Client: What surface does this minibinder cover on its target, a DUF1831 domain-containing protein?

Target: MTKIVVQGMNGEMSVDDDKIKIKHTAPLFPGKREVTLDIHSLQAVVYKKAHILITGFLKLVPKGDNPMLYQTASLHQMGKDELAIVLRAFENTNPKDAEHFYNYVVGRLNQIKAAENNQL

Starting binder: MTEEEAKKAWELVLKSKDPHDQLVIAIGYKETGVSEEKLSKELKKVAKSKEEKFKWLEKKLKEKGVDELQIFFAMQELKEGFDYLDKLQ

The predicted pose of the binder on its target:
Amino acid sequence: MTKIVVQGMNGEMSVDDDKIKIKHTAPLFPGKREVTLDIHSLQAVVYKKAHILITGFLKLVPKGDNPMLYQTASLHQMGKDELAIVLRAFENTNPKDAEHFYNYVVGRLNQIKAAENNQL
Amino acid sequence: MTEEEAKKAWELVLKSKDPHDQLVIAIGYKETGVSEEKLSKELKKVAKSKEEKFKWLEKKLKEKGVDELQIFFAMQELKEGFDYLDKLQ
């Protein structure tokens, strides 16, 4: 499987097969700066697409959390989140990598959910 | 700021005779609510280089009580926007 790396404003998020790594590089980040998790531990990903002058984010939502809490999340909230990165807004950044990451992880989550539903 | 408001603000930057200044003004308005007219007058008095514009905007945001994390993101947006505008030449 292809490794996908998303460079954000406050860190980087990557997926390789079913392993996701998040590394936060922004100053004053209050939480754990490096996190590794497996896609199986997630229930959802929330993706707000970045536009010029409108920042976006990618937020990983573990099982047991509530994805609806992140539908209206602020930049301030997402900038401090260990399982989120804030996305770059301008065309000279990599907005297509964020979409690719999102589609890949959601695709894997759908496959995992389908496999769970077919268990006897 | 809505996606439509952001699109219009960016179109104004691209049509401005000084797109770098207009981007500083747009971000300043977005983050502080201070009118673009007032920001424009203040910016033109004191900032001639990109470095002076970065320092001026950062100082303005601090003066208006913008959170340090929000300032960090605003300054990154300015940097990326300046890089983009430079490539249009």

Consultant: It covers several loops, a short helical stretch and part of a strand. Binder helix 1 lies against the target loop from H51 to I54, while helix 5 extends from target L75 and H76 across to R88 and F90. All structures and outcomes here are computed, with no experimental confirmation.

Client: Should the first step, L23->K in binder helix 2, be considered a downgrade from the start?

Consultant: Yes, a large predicted downgrade. L23 only grazes target L53, but with lysine the binder cannot be reliably placed at all. A charge may be poorly tolerated in these hydrophobic surroundings. The starting design remains the current lead.

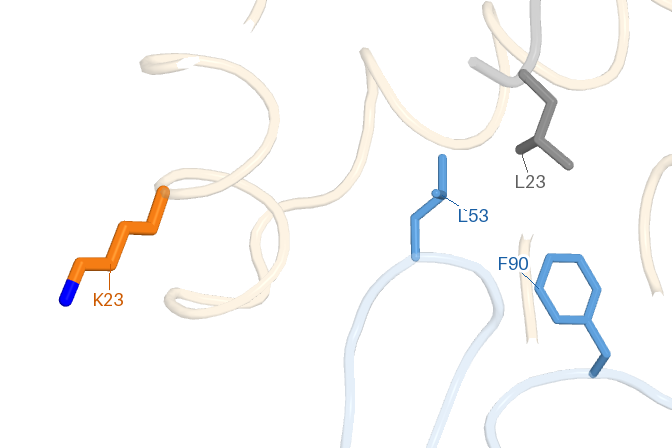
L23->K overlaid on the earlier pose near target L53 and F90, with the old side chain gray, the new one orange and target residues blue. The close-ups each come from a single predicted structure, whose polar contacts are dashed; a bond that most other predictions lack is treated as absent in the text.

Client: Does D83->K in helix 5 sacrifice binding strength?

Consultant: No, predicted strength is preserved. Aspartate brushes target N92 and lysine finds no lasting partner, so charge seems to matter little here. The mutation is not kept.

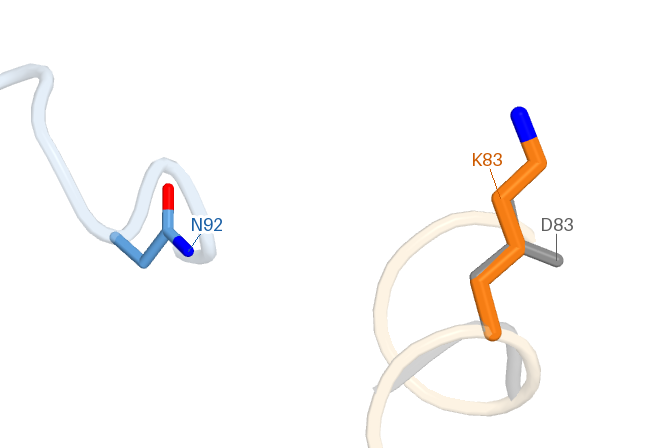
D83->K beside target N92.

Client: Does A6->V + K87->T, in helices 1 and 5, undermine what the current lead does well?

Consultant: Yes, it undermines predicted binding. Valine keeps alanine's contact with target I54 and adds L53, while threonine gives up a faint contact with target N92. Binder E80 also gains a hydrogen bond to the target's A89 backbone. These contacts do not explain the loss, and neither mutation can be blamed alone. Both are dropped.

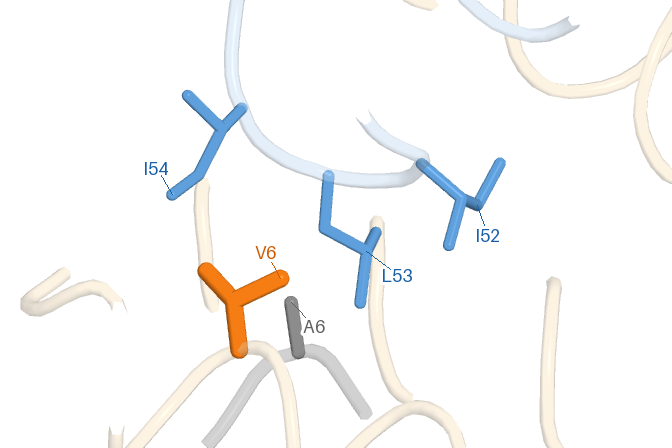
A6->V with target I52, L53 and I54.

Client: What is the net effect of F72->Y in helix 5?

Consultant: No net effect is predicted. Either ring rests on target A26 and P27. Tyrosine adds a hydrogen bond to the target's M9 backbone, perhaps only repaying the cost of taking its hydroxyl out of water. F72 stays.

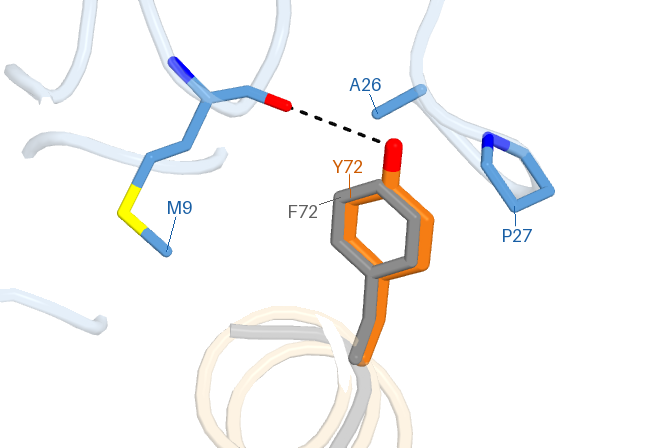
F72->Y with target M9, A26 and P27.

Client: Does F72->E + D83->T make the binder stick better?

Consultant: No, modelled binding stays roughly where it was. Glutamate leaves target A26 and P27 for L28, which binder E68 releases, and threonine loses the light touch on target N92. The ring appears dispensable, but the pair is not adopted.

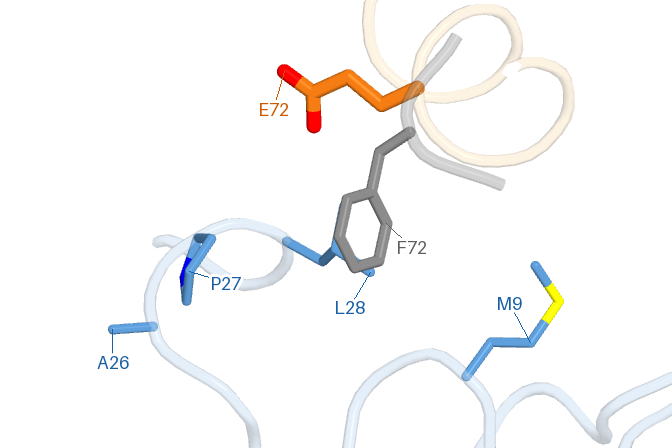
F72->E with target M9, A26, P27 and L28.

Client: Is the D67->L variant, altered in the loop before helix 5, tighter or looser than the current lead?

Consultant: Neither; predicted affinity is about equal. A hydrogen bond to target H76 gives way to nonpolar contact with the same histidine, plausibly an even trade. D67 is retained.

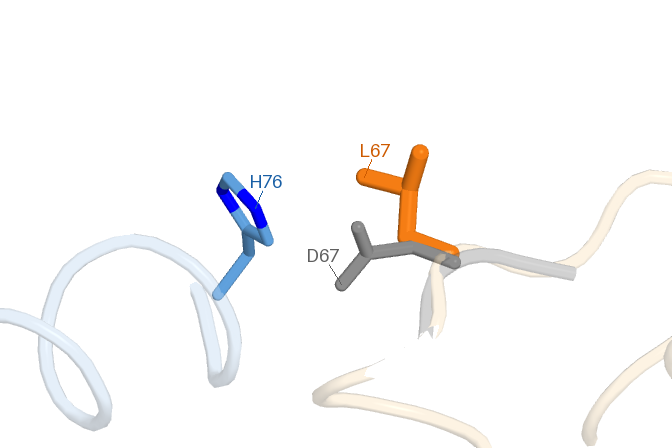
D67->L beside target H76.

Client: Should E68->I, early in helix 5, count as a downgrade?

Consultant: No, it is essentially a lateral move in the prediction. Glutamate lies against target L28, whereas isoleucine hardly reaches it, so the extra hydrophobicity probably goes unused. The current lead stands.

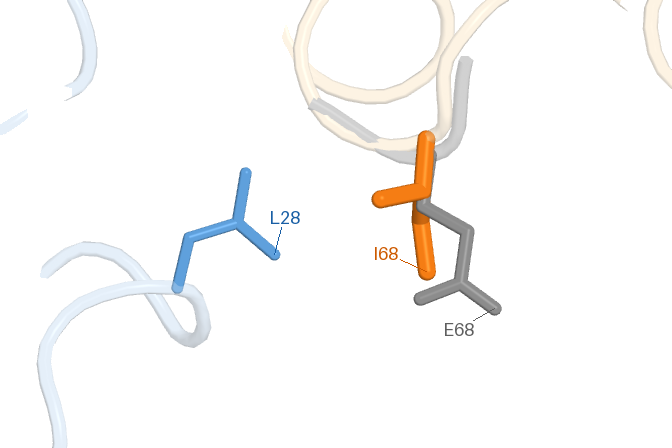
E68->I beside target L28.

Client: Does Q76->E, midway along helix 5, sacrifice binding strength?

Consultant: No, predicted strength improves. Glutamine only skims target M9, while glutamate forms a salt bridge with target R88. The two side chains are nearly the same size, which points to the negative charge as the cause. This variant becomes the current lead.

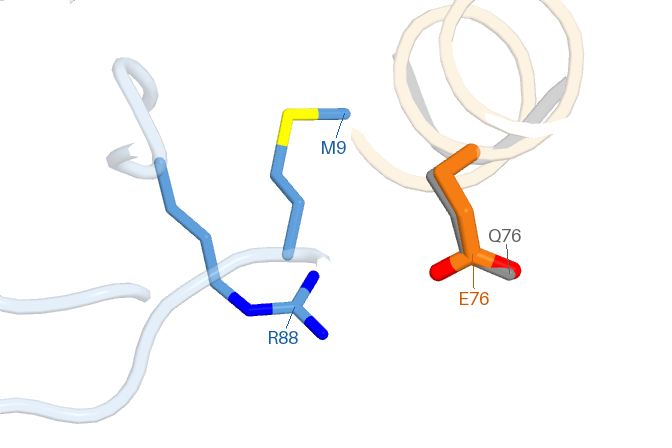
Q76->E with target M9 and R88.

Client: Does Q70->L + D83->E, both in helix 5, undermine that new lead?

Consultant: No, it is predicted to build on it. Q70 makes only glancing contact with target H76 in that design, whereas leucine settles against both L75 and H76. Binder position 83 has no stable partner before or after. Better hydrophobic packing is a plausible reason, though this step does not separate the mutations. Both carry forward.

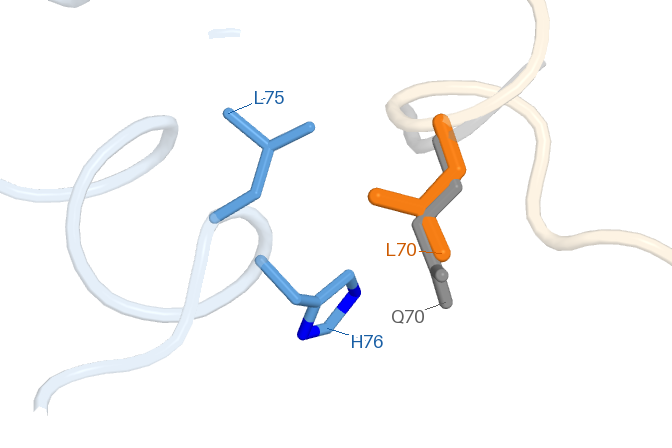
Q70->L with target L75 and H76.

Client: What is the net effect of altering the current lead with L69->S in helix 5?

Consultant: A net loss in computed binding. Leucine covers H76, G79 and K80 on the target helix. Serine contacts target L28 instead, and binder F73 picks up L28 too, apparently without making up for the uncovered helix. L69 stays.

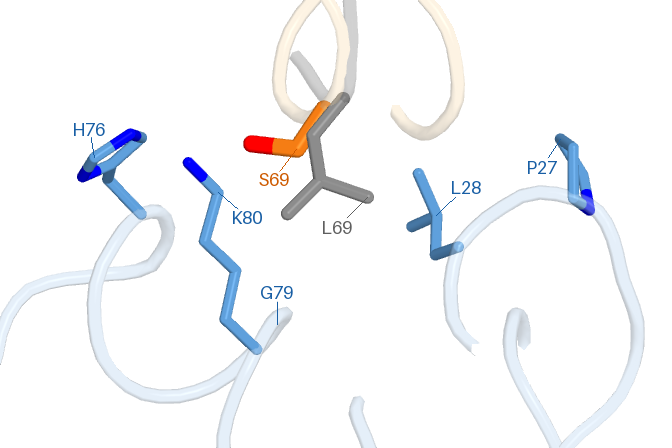
L69->S with target P27, L28, H76, G79 and K80.

Client: Does T2->F + E80->L, in the N-terminal loop and helix 5, help the binder stick?

Consultant: No, predicted binding gets worse. Either residue at position 2 just grazes target I54, and leucine still lies against target R88 and F90. However, binder E76 loses its salt bridge to R88, and binder E77 its hydrogen bond to the target's L53 backbone. Removing the acid may unsettle this polar network, although T2->F could contribute. Neither is kept.

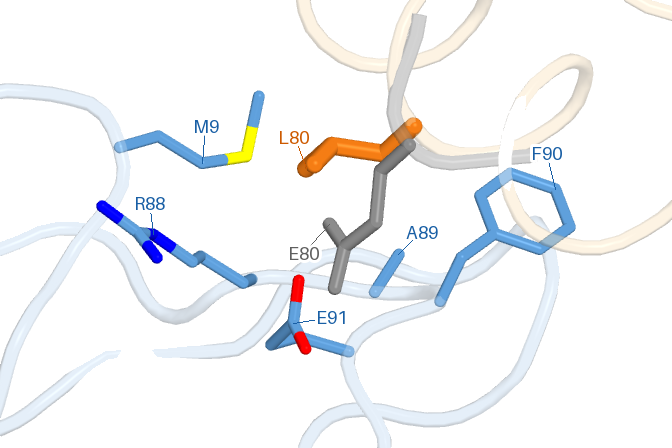
E80->L with target M9, R88, A89, F90 and E91.

Client: Does W10->K in helix 1 give a tighter or a looser binder?

Consultant: Looser, by prediction. Tryptophan spans target I52 and F90, while lysine holds only I52, and a new contact between binder M1 and target L53 does not rescue it. A broad ring probably bridges these two loops better than a thin, charged chain. W10 remains.

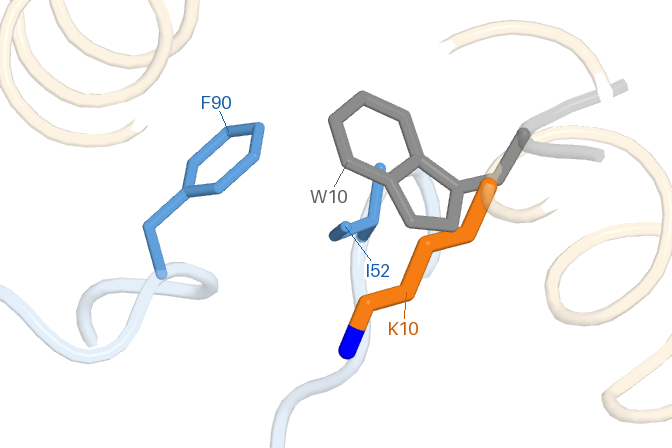
W10->K with target I52 and F90.

Client: Is L70->D a downgrade from the current lead?

Consultant: Yes, a predicted downgrade, so leucine stays. Aspartate scarcely reaches target L75 and H76, and binder D67 loses its hydrogen bond to H76. Taken with the earlier glutamine, this suggests the patch prefers a nonpolar partner.

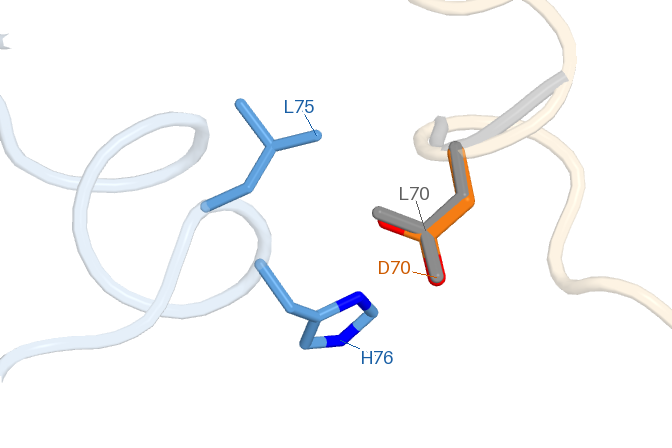
L70->D with target L75 and H76.

Client: Does E80->N sacrifice binding strength?

Consultant: Yes, the prediction has it losing strength. Asparagine keeps only marginal contact with target R88 and F90, and the salt bridge from binder E76 to R88 disappears, as in the leucine variant. Polarity without charge seems insufficient here, and the mutation is discarded.

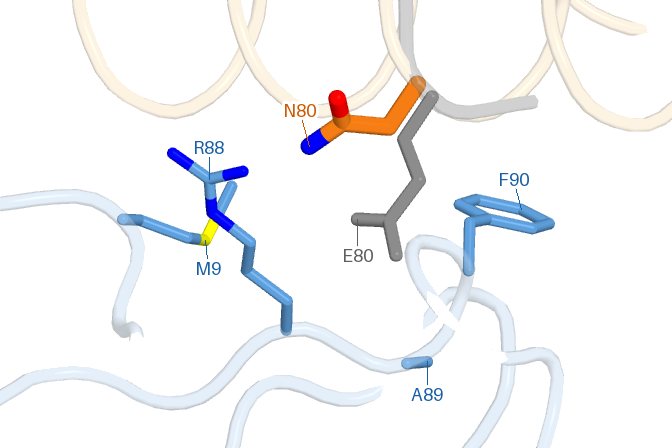
E80->N with target M9, R88, A89 and F90.

Client: Does F73->I in helix 5 undermine the current lead?

Consultant: Yes, severely, in the prediction. Phenylalanine nestles among target M9, N10, L75, G79 and V86, and isoleucine lets go of N10 and G79. Binder E3 also comes off target H51, while target H76 loses its hydrogen bond from binder D67 and its packing with binder L69. The smaller, branched side chain likely underfills a pocket that seats the whole binder. F73 stays.

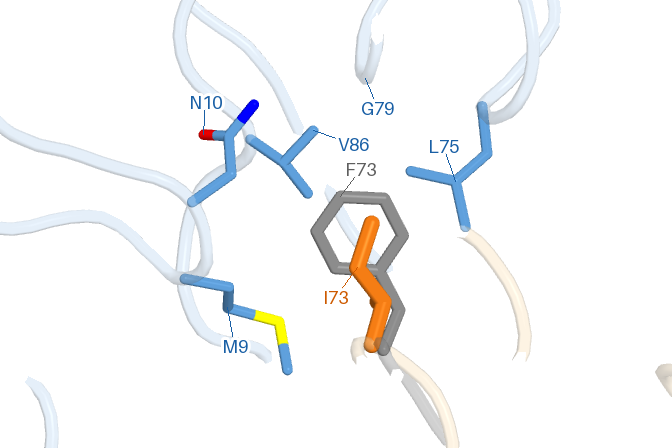
F73->I with target M9, N10, L75, G79 and V86.

Client: What net effect does E80->D have?

Consultant: A net gain in predicted binding. In the current lead, glutamate rests against target R88 and F90 without a salt bridge. Aspartate keeps both contacts, forms that bridge to R88 and reaches target T93, while binder Y84 gains contact with target N92. Since asparagine is similarly short yet fares worse, the benefit probably needs both the charge and the shorter reach. This becomes the current lead.

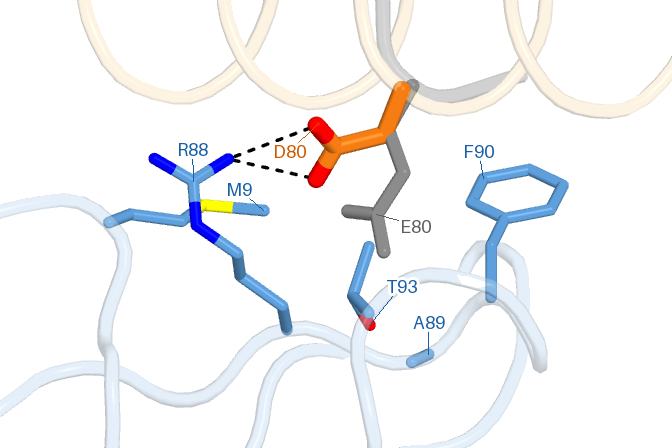
E80->D with target M9, R88, A89, F90 and T93.

Client: Does G81->E in helix 5 make the binder stick better?

Consultant: No, it is expected to bind worse. Where glycine only brushes target F90, glutamate presses against it and hydrogen bonds to the target's L53 backbone. But binder W10 and D80 lose F90, and binder K30 loses its packing on L53. The added bulk seems to crowd out its neighbours, so glycine stays.

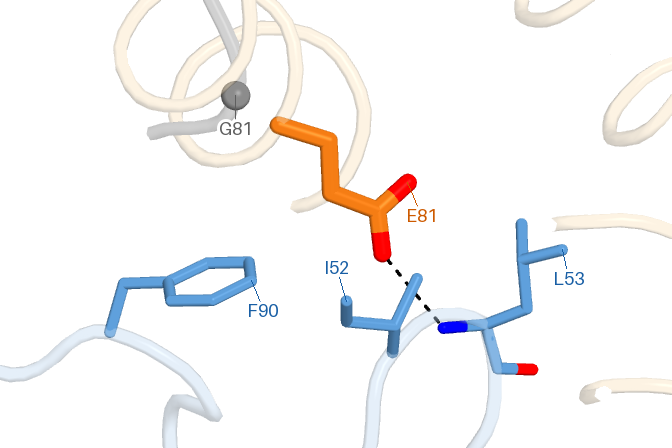
G81->E with target I52, L53 and F90.

Client: Which design comes out best overall?

Consultant: The one carrying Q70->L + Q76->E + E80->D + D83->E. It is predicted to bind far better than the start, with a confidently modelled interface.

Final binder: MTEEEAKKAWELVLKSKDPHDQLVIAIGYKETGVSEEKLSKELKKVAKSKEEKFKWLEKKLKEKGVDELLIFFAMEELKDGFEYLDKLQ

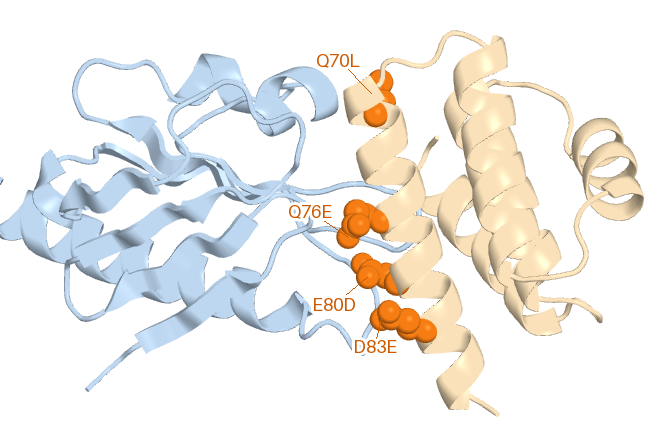
The final complex, with the target pale blue, the binder pale orange and side chains that differ from the start as orange spheres.

Client: What does this target want from a binder?

Consultant: The predictions favor a hydrophobic anchor on binder helix 5: phenylalanine at 73 in the pocket around target M9, L75 and V86, with leucines at 69 and 70 against the target helix. They also favor acids facing target R88, glutamate at binder position 76 and aspartate at 80. Binder W10 links target I52 and F90, while binder K30 and E77 hydrogen bond to the target's L53 backbone, though no step tests those two.

Binder positions 67, 68, 72 and 83 appear tolerant of the substitutions tried. The predictions argue against lysine at 10 or 23, short polar residues at 69 or 70, trading the ring at 73 for isoleucine, removing the charge at 80, and crowding position 81, where new contacts come at the expense of existing ones.